Client: The target is an MmcQ/YjbR family DNA-binding protein from Bacteroidota.

Target sequence: MNLEELRQYCMSLPGVTEDVKWEDNLCFCVGGKIFTMAGLTDTGTLCFKVTPEQYSELIDSEHFISAPYLGRAKWVFMHDFNYISENELKEWIAKSYEIIKAKLTKRVLSQIERA

Starting binder: MKLSLKELKEKLEKYVAEFEAVAEKAIKEGKSNKEILKIQKKLFKNKAKEIEKEHGEEAEKIIAKLRFIVGPIVMEILENNQ

The predicted pose of the binder on its target:
Amino acid sequence: MNLEELRQYCMSLPGVTEDVKWEDNLCFCVGGKIFTMAGLTDTGTLCFKVTPEQYSELIDSEHFISAPYLGRAKWVFMHDFNYISENELKEWIAKSYEIIKAKLTKRVLSQIERA
Amino acid sequence: MKLSLKELKEKLEKYVAEFEAVAEKAIKEGKSNKEILKIQKKLFKNKAKEIEKEHGEEAEKIIAKLRFIVGPIVMEILENNQ
Repeated sequence: MNLEELRQYCMSLPGVTEDVKWEDNLCFCVGGKIFTMAGLTDTGTLCFKVTPEQYSELIDSEHFISAPYLGRAKWVFMHDFNYISENELKEWIAKSYEIIKAKLTKRVLSQIERA
Repeated sequence: MKLSLKELKEKLEKYVAEFEAVAEKAIKEGKSNKEILKIQKKLFKNKAKEIEKEHGEEAEKIIAKLRFIVGPIVMEILENNQ
């Protein structure tokens, strides 16, 4: 899987927009909130939201980066998204999308449904 | 002079923790979001110089990964300051 294929998958999810932030982050948002970010310079880097259970399972792996405040927010950074299968990656991205979408207000959700 | 994935993880986690701590301190001191972003940019510039001195050819890769990580972290911390 390459960056364009990843972008196509993220953009296929309902109500997703993209933006480049902080010079190097291709951000995928739902309702104005980021659920996944991909690195533009070091392609293969990826960041996404996880459940507490996923966090516990992933963070001891050398493939993932954490820090005290990332751990509280349940964000993980991955060095190379090709470390896992395409199907697993899509599942993890879809889960991150659902975690973030679940935090949106009714007003924001109705705006997404009209777009 | 190649870092293993484990060594890279440990270094990046130390650097990221510093960015987190500096952002939190600035928030506690009541600095504006604009001031905090300036502080983070200066910290990044200084850290990049350290990495260039220590890691040679590997430095650009480490710096790129660090840049990718710290932007989102600062934004998350600032949003939670509300």

Every structure and outcome here is predicted from models of the target and binder together, not measured.

What happens with F68Q and P72A, both in the binder's third helix?

Consultant: Predicted affinity rises, and this design becomes the parent sequence. F68 lies against a broad target patch including M37, C47 and F77. Glutamine covers less but hydrogen-bonds to target T45 and the M37 backbone, suggesting that this site welcomes polar groups. A72 gives up proline's contact with target W22 and only grazes the surface. Neither substitution can be credited alone.

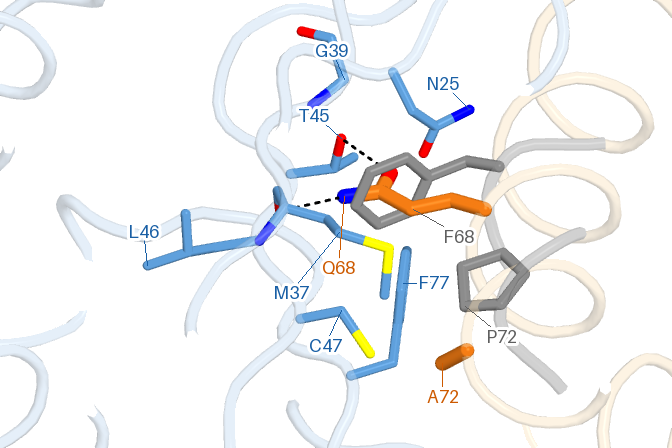
F68Q and P72A near target N25, M37, T45 and F77, with old side chains gray, new ones orange and target residues blue. Only one of the repeated predictions is pictured each time, with dashes for its possible hydrogen bonds; the text follows the consensus of the predictions, so the two can differ.

Client: What about R67K and E76K in the same helix?

Consultant: Predicted affinity is about level, so the parent sequence stays. K67 keeps arginine's salt bridges to target E23 and D24 but leaves W22. K76 loses the salt bridge to target K49 and the hydrogen bond to W75, resting against M37 and W75. An acid at 76 therefore seems dispensable.

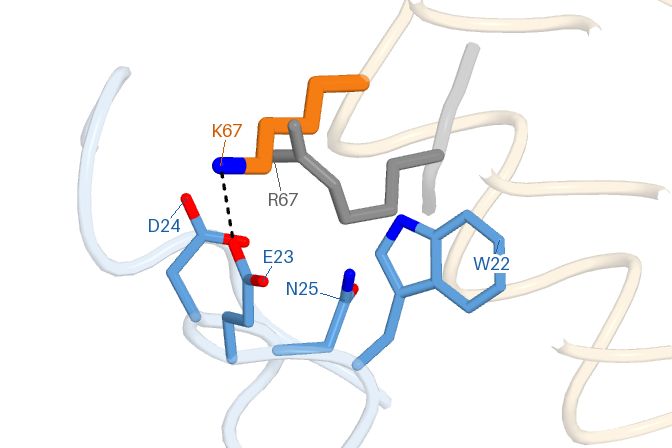
R67K beside target W22, E23, D24 and N25.

Client: And E20L in the first helix, with Q68I?

Consultant: The modelled interface deteriorates. E20 hydrogen-bonds to the backbone of target Y69 and L70, whereas leucine only touches P68. I68 still meets target M37 and T45, but without glutamine's hydrogen bonds. Hydrophobic contact probably fails to repay those losses.

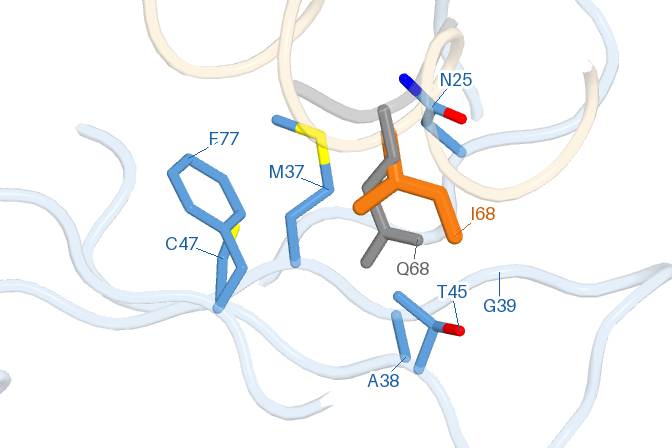
Q68I among target N25, M37, G39 and T45.

Client: How do A72L and E76L fare in the third helix?

Consultant: This design is superior by the score, and both leucines carry forward. Where alanine hardly reaches the target, L72 nestles against I34, M37, C47, L70 and W75. L76 gives up glutamate's polar bonds but stays against target Y69 and W75. Filling the hydrophobic space around 72 is a plausible explanation, though the substitutions are not separated.

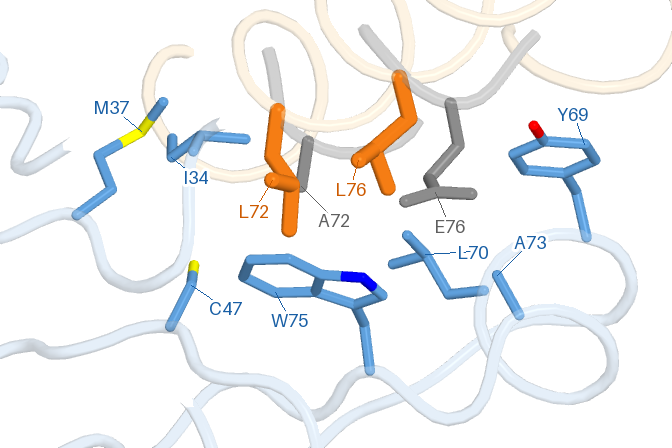
A72L and E76L with target I34, M37, C47, Y69, L70 and W75.

Client: What of K14E, L43A, K65R and R67K, spread over all three helices?

Consultant: Predicted affinity falls, and the contacts do little to explain it. R65 and K67 keep their salt bridges, although binder K61 leaves target D42. Positions 14 and 43 have no lasting target contact before or after. Shrinking L43 might weaken the binder's own fold, but that is conjecture.

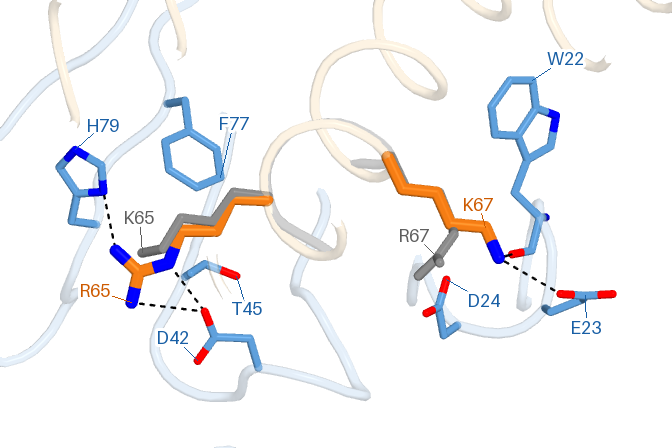
K65R and R67K near target W22, E23, D24, D42 and H79.

Client: Suppose the first helix takes K6H, E13Q and E24V, and the third takes K65P?

Consultant: The modelled interface deteriorates sharply. V24 loses the salt bridge to target R72, and P65 loses both the bridge to target D42 and the hydrogen bond to H79. Proline, lacking a backbone NH, may also distort the helix. The other changes look milder: H6 meets target E62, and Q13 retains the bond to the target's S66 backbone.

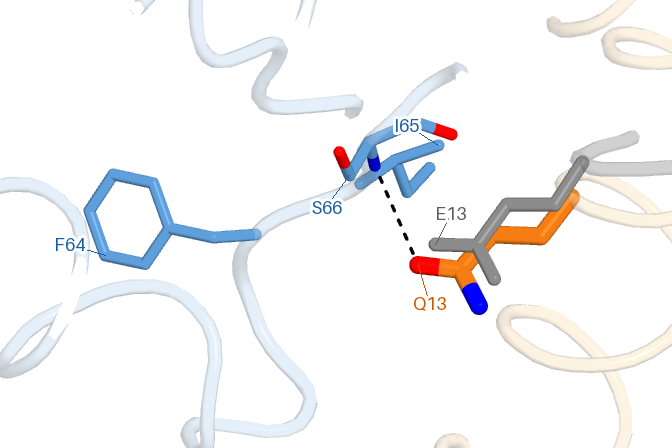
E13Q beside target F64, I65 and S66.

Client: What do A17N and E20Y do in the first helix?

Consultant: They make the design inferior by the score. N17 settles against target P68, but Y20 exchanges the backbone bonds at target Y69 and L70 for a hydrogen bond to R72. Binder E24 also loses its salt bridge to that arginine, so tyrosine may be displacing a useful partner.

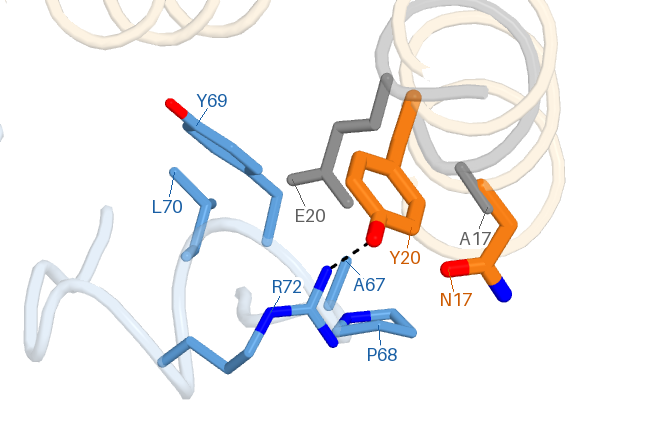
A17N and E20Y with target P68, Y69, L70 and R72.

Client: How about L8H in the first helix, with K61R, R67F and I69L in the third?

Consultant: Predicted affinity drops. F67 remains against target W22 but has no charge to pair with E23 and D24. H8 only skims target H79, R61 leaves target D42, and L69 still touches target F77. The unchanged binder residues K65 and Q68 lose polar bonds too, so the cost may be distributed.

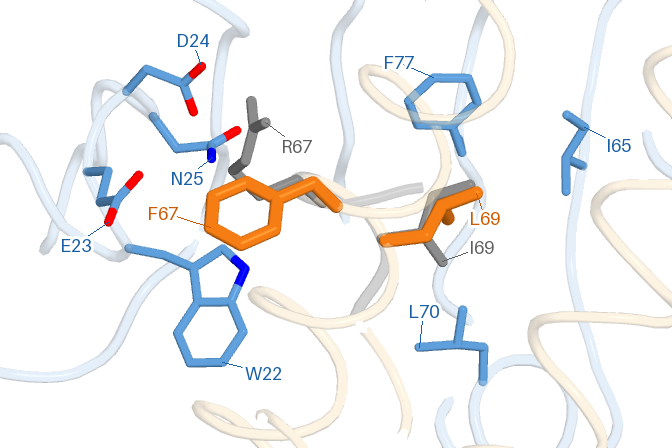
R67F and I69L near target W22, E23, D24 and F77.

Client: And K6R, L8G and L12V in the first helix, plus K41Y in the second?

Consultant: By the score, that is inferior. G8 has no side chain to reach target H79, while V12 keeps target I65. Position 6 stays marginal, and Y41 loses a faint contact with target W22. Binder K65 also loses its bridge to target D42. Glycine and valine favor helices less than leucine does, which may contribute.

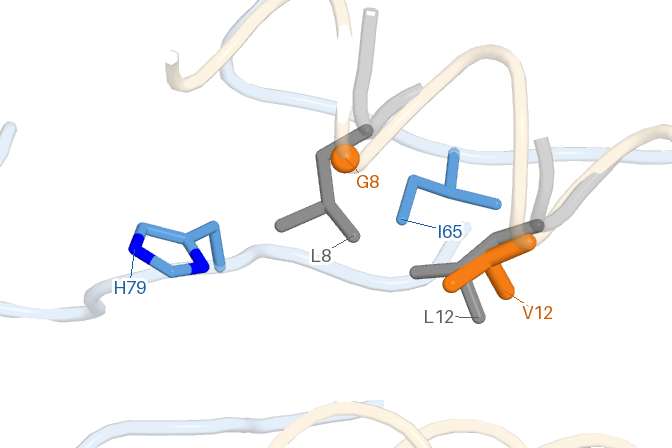
L8G and L12V beside target I65 and H79.

Client: What follows from K41I with the third-helix substitutions K65L, Q68W and I73V?

Consultant: A fall in predicted affinity. W68 spreads across the target from M37 to F77 but lacks glutamine's hydrogen bonds, and L65 forfeits the polar links to target D42 and H79. I41 sits clear of the target, while V73 keeps target L70. Broad coverage appears not to compensate for lost polar pairing.

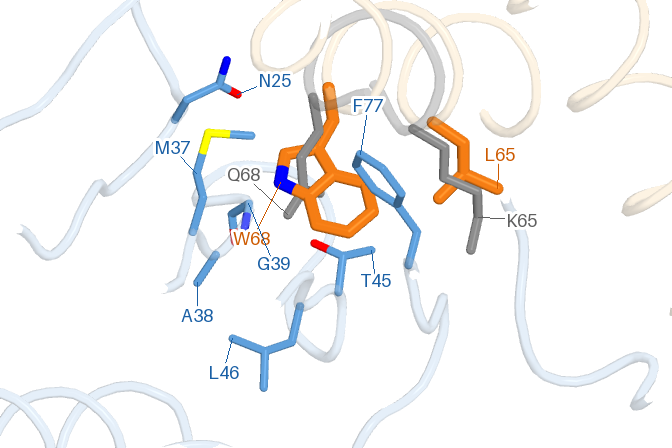
Q68W and K65L with target M37, G39, T45 and F77.

Client: What if the third helix takes R67L and E79K?

Consultant: The modelled interface deteriorates. L67 retains target W22 but loses the salt bridges to E23 and D24. E79 lies along target K33 and hydrogen-bonds to the I34 backbone; lysine loses that bond and brings positive charge beside K33. Both substitutions plausibly spoil the charge match.

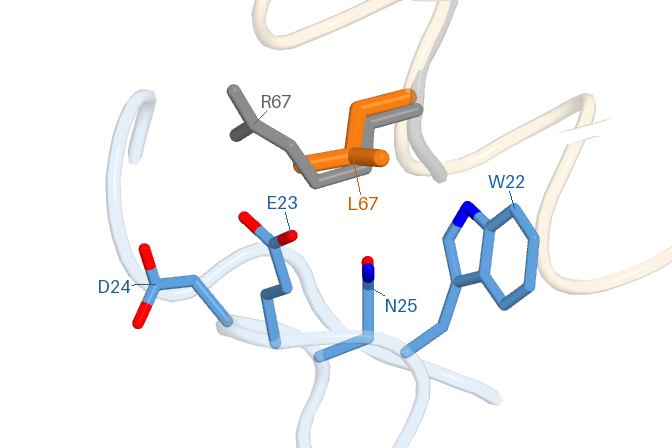
R67L beside target W22, E23, D24 and N25.

Client: And E60F with L72Y, also in that helix?

Consultant: The design is inferior by the score. F60 loses a glancing contact with target T41. Y72 gains hydrogen bonds to target G39 and T45 but abandons I34, L70 and W75. It reaches into the patch that binder Q68 already uses, and the new bonds may not make up for vacating leucine's hydrophobic site.

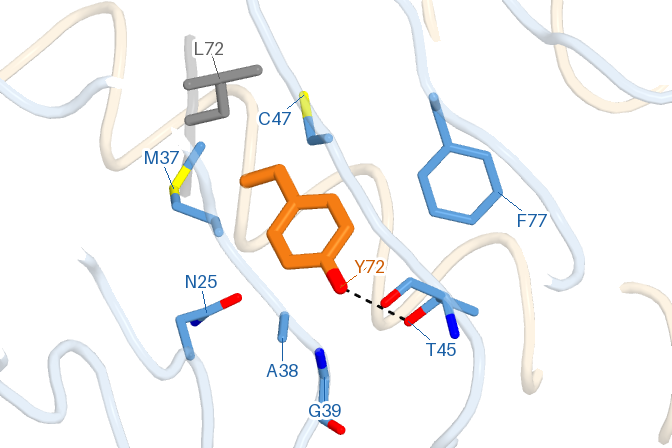
L72Y among target N25, M37, G39, T45 and F77.

Client: How do K65R, G71N, I73M and L78E fare along the same helix?

Consultant: Predicted affinity rises, and all four enter the parent sequence. G71 scarcely reaches the target, whereas asparagine rests on W22 and hydrogen-bonds to N25. R65 keeps the links to target D42 and H79 and adds contact with T45. Position 73 shifts from target L70 to Y69, and 78 stays off the interface. N71 is an appealing explanation, especially as K65R also appears in an earlier, inferior design, but nothing isolates it.

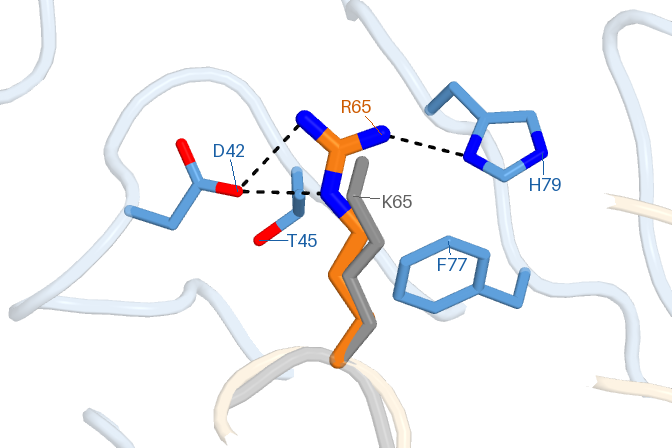
K65R with target D42, T45, F77 and H79.

Client: What about K6F, E13D, E20A and E24D, all in the first helix?

Consultant: Here the modelled interface deteriorates. D13 loses the hydrogen bond to the target's S66 backbone, and A20 loses those to Y69 and L70. D24 trades the salt bridge with target R72 for a hydrogen bond to Y69, while position 6 remains peripheral. Aspartate preserves charge but is shorter, so reach probably matters along this edge.

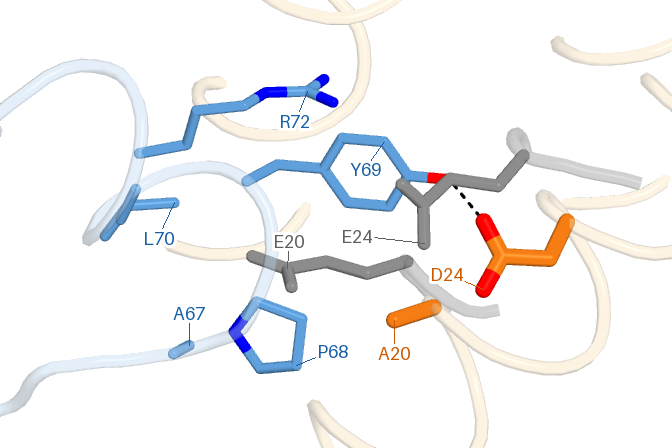
E20A and E24D near target P68, Y69, L70 and R72.

Client: And L5K in the first helix and S32N in a loop, together with R67L and Q68G?

Consultant: Predicted affinity falls steeply. G68 loses the hydrogen bonds to target M37 and T45 and may loosen the helix. L67 loses target W22 and the D24 salt bridge, and binder L37 and K41 also leave W22. K5 slips off target H79, while position 32 makes no steady contact either way. Stripping the neighboring side chains at 67 and 68 is the likeliest cause.

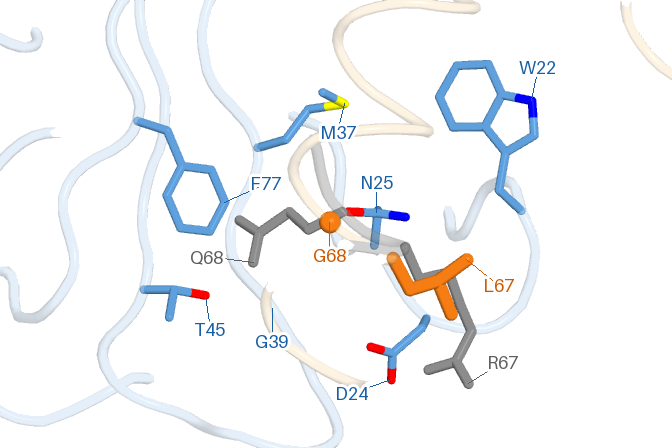
Q68G and R67L with target W22, D24, N25, M37 and T45.

Client: What comes of E10K in the first helix and M75S in the third?

Consultant: The design is roughly equal by the score, and the parent sequence stands. Position 10 is off the interface with either residue. M75 leans on target K21, C27 and I34, whereas serine only brushes that area, and binder L72 loses target I34 too. These contacts apparently contribute little.

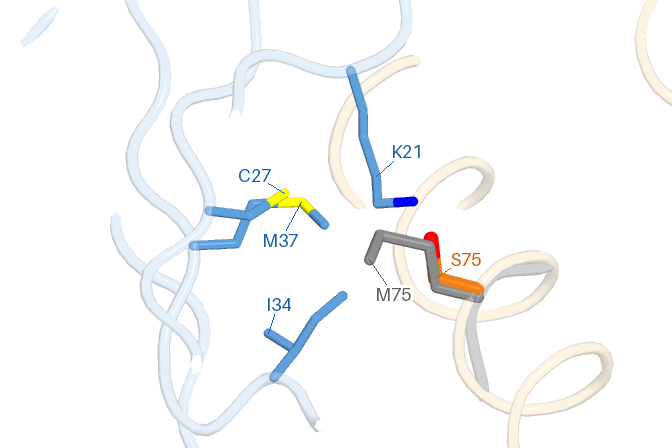
M75S near target K21, C27, I34 and M37.

Client: And Q40M in the second helix, with E79Q?

Consultant: Predicted affinity declines. Neither residue at 40 holds a target contact. Q79 stays against target K33 but loses the I34 backbone bond, along with a negative charge that probably suits the nearby lysine. Binder E13 also loses its hold on target I65 and S66, a distant change with no evident cause.

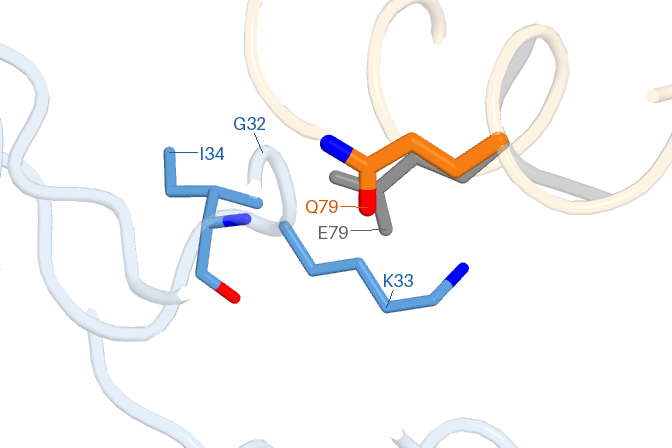
E79Q beside target G32, K33 and I34.

Client: Which design comes out best overall?

Consultant: The one carrying K65R, F68Q, G71N, P72L by way of alanine, I73M, E76L and L78E. It is far superior to the start by the score, and its interface is predicted with confidence.

Final sequence: MKLSLKELKEKLEKYVAEFEAVAEKAIKEGKSNKEILKIQKKLFKNKAKEIEKEHGEEAEKIIARLRQIVNLMVMLIEENNQ

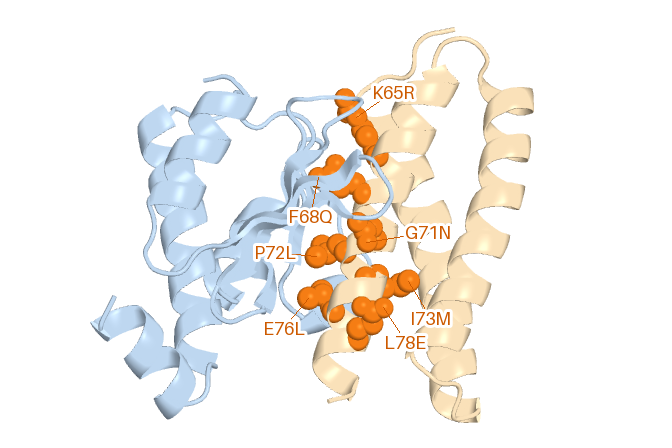
The final complex, with the target pale blue, the binder pale orange and side chains that differ from the start as orange spheres.

Client: So what does this target want from a binder?

Consultant: The predictions favor a third helix that combines hydrophobic fit with well-placed polar groups, though grouped substitutions make each preference an inference. Leucine at 72 fills the site around target M37, L70 and W75, with binder M73 and L76 alongside. Amides suit 68 and 71: glutamine bonds to target T45 and the M37 backbone, and asparagine to target N25. Positive side chains at 65 and 67 match target D42 and D24, and glutamate at 79 suits target K33 and the I34 backbone.

On the first helix, the models favor keeping glutamates at 13, 20 and 24, long enough to reach the target's backbone at S66, Y69 and L70 and its R72 side chain. Binder L8 and K9 extend that contact, while position 75 seems tolerant.

The predictions disfavor trading the polar anchors for hydrophobic bulk, shortening those glutamates, putting tyrosine at 72, placing positive charge beside target K33, and introducing proline or glycine into the contacting helices.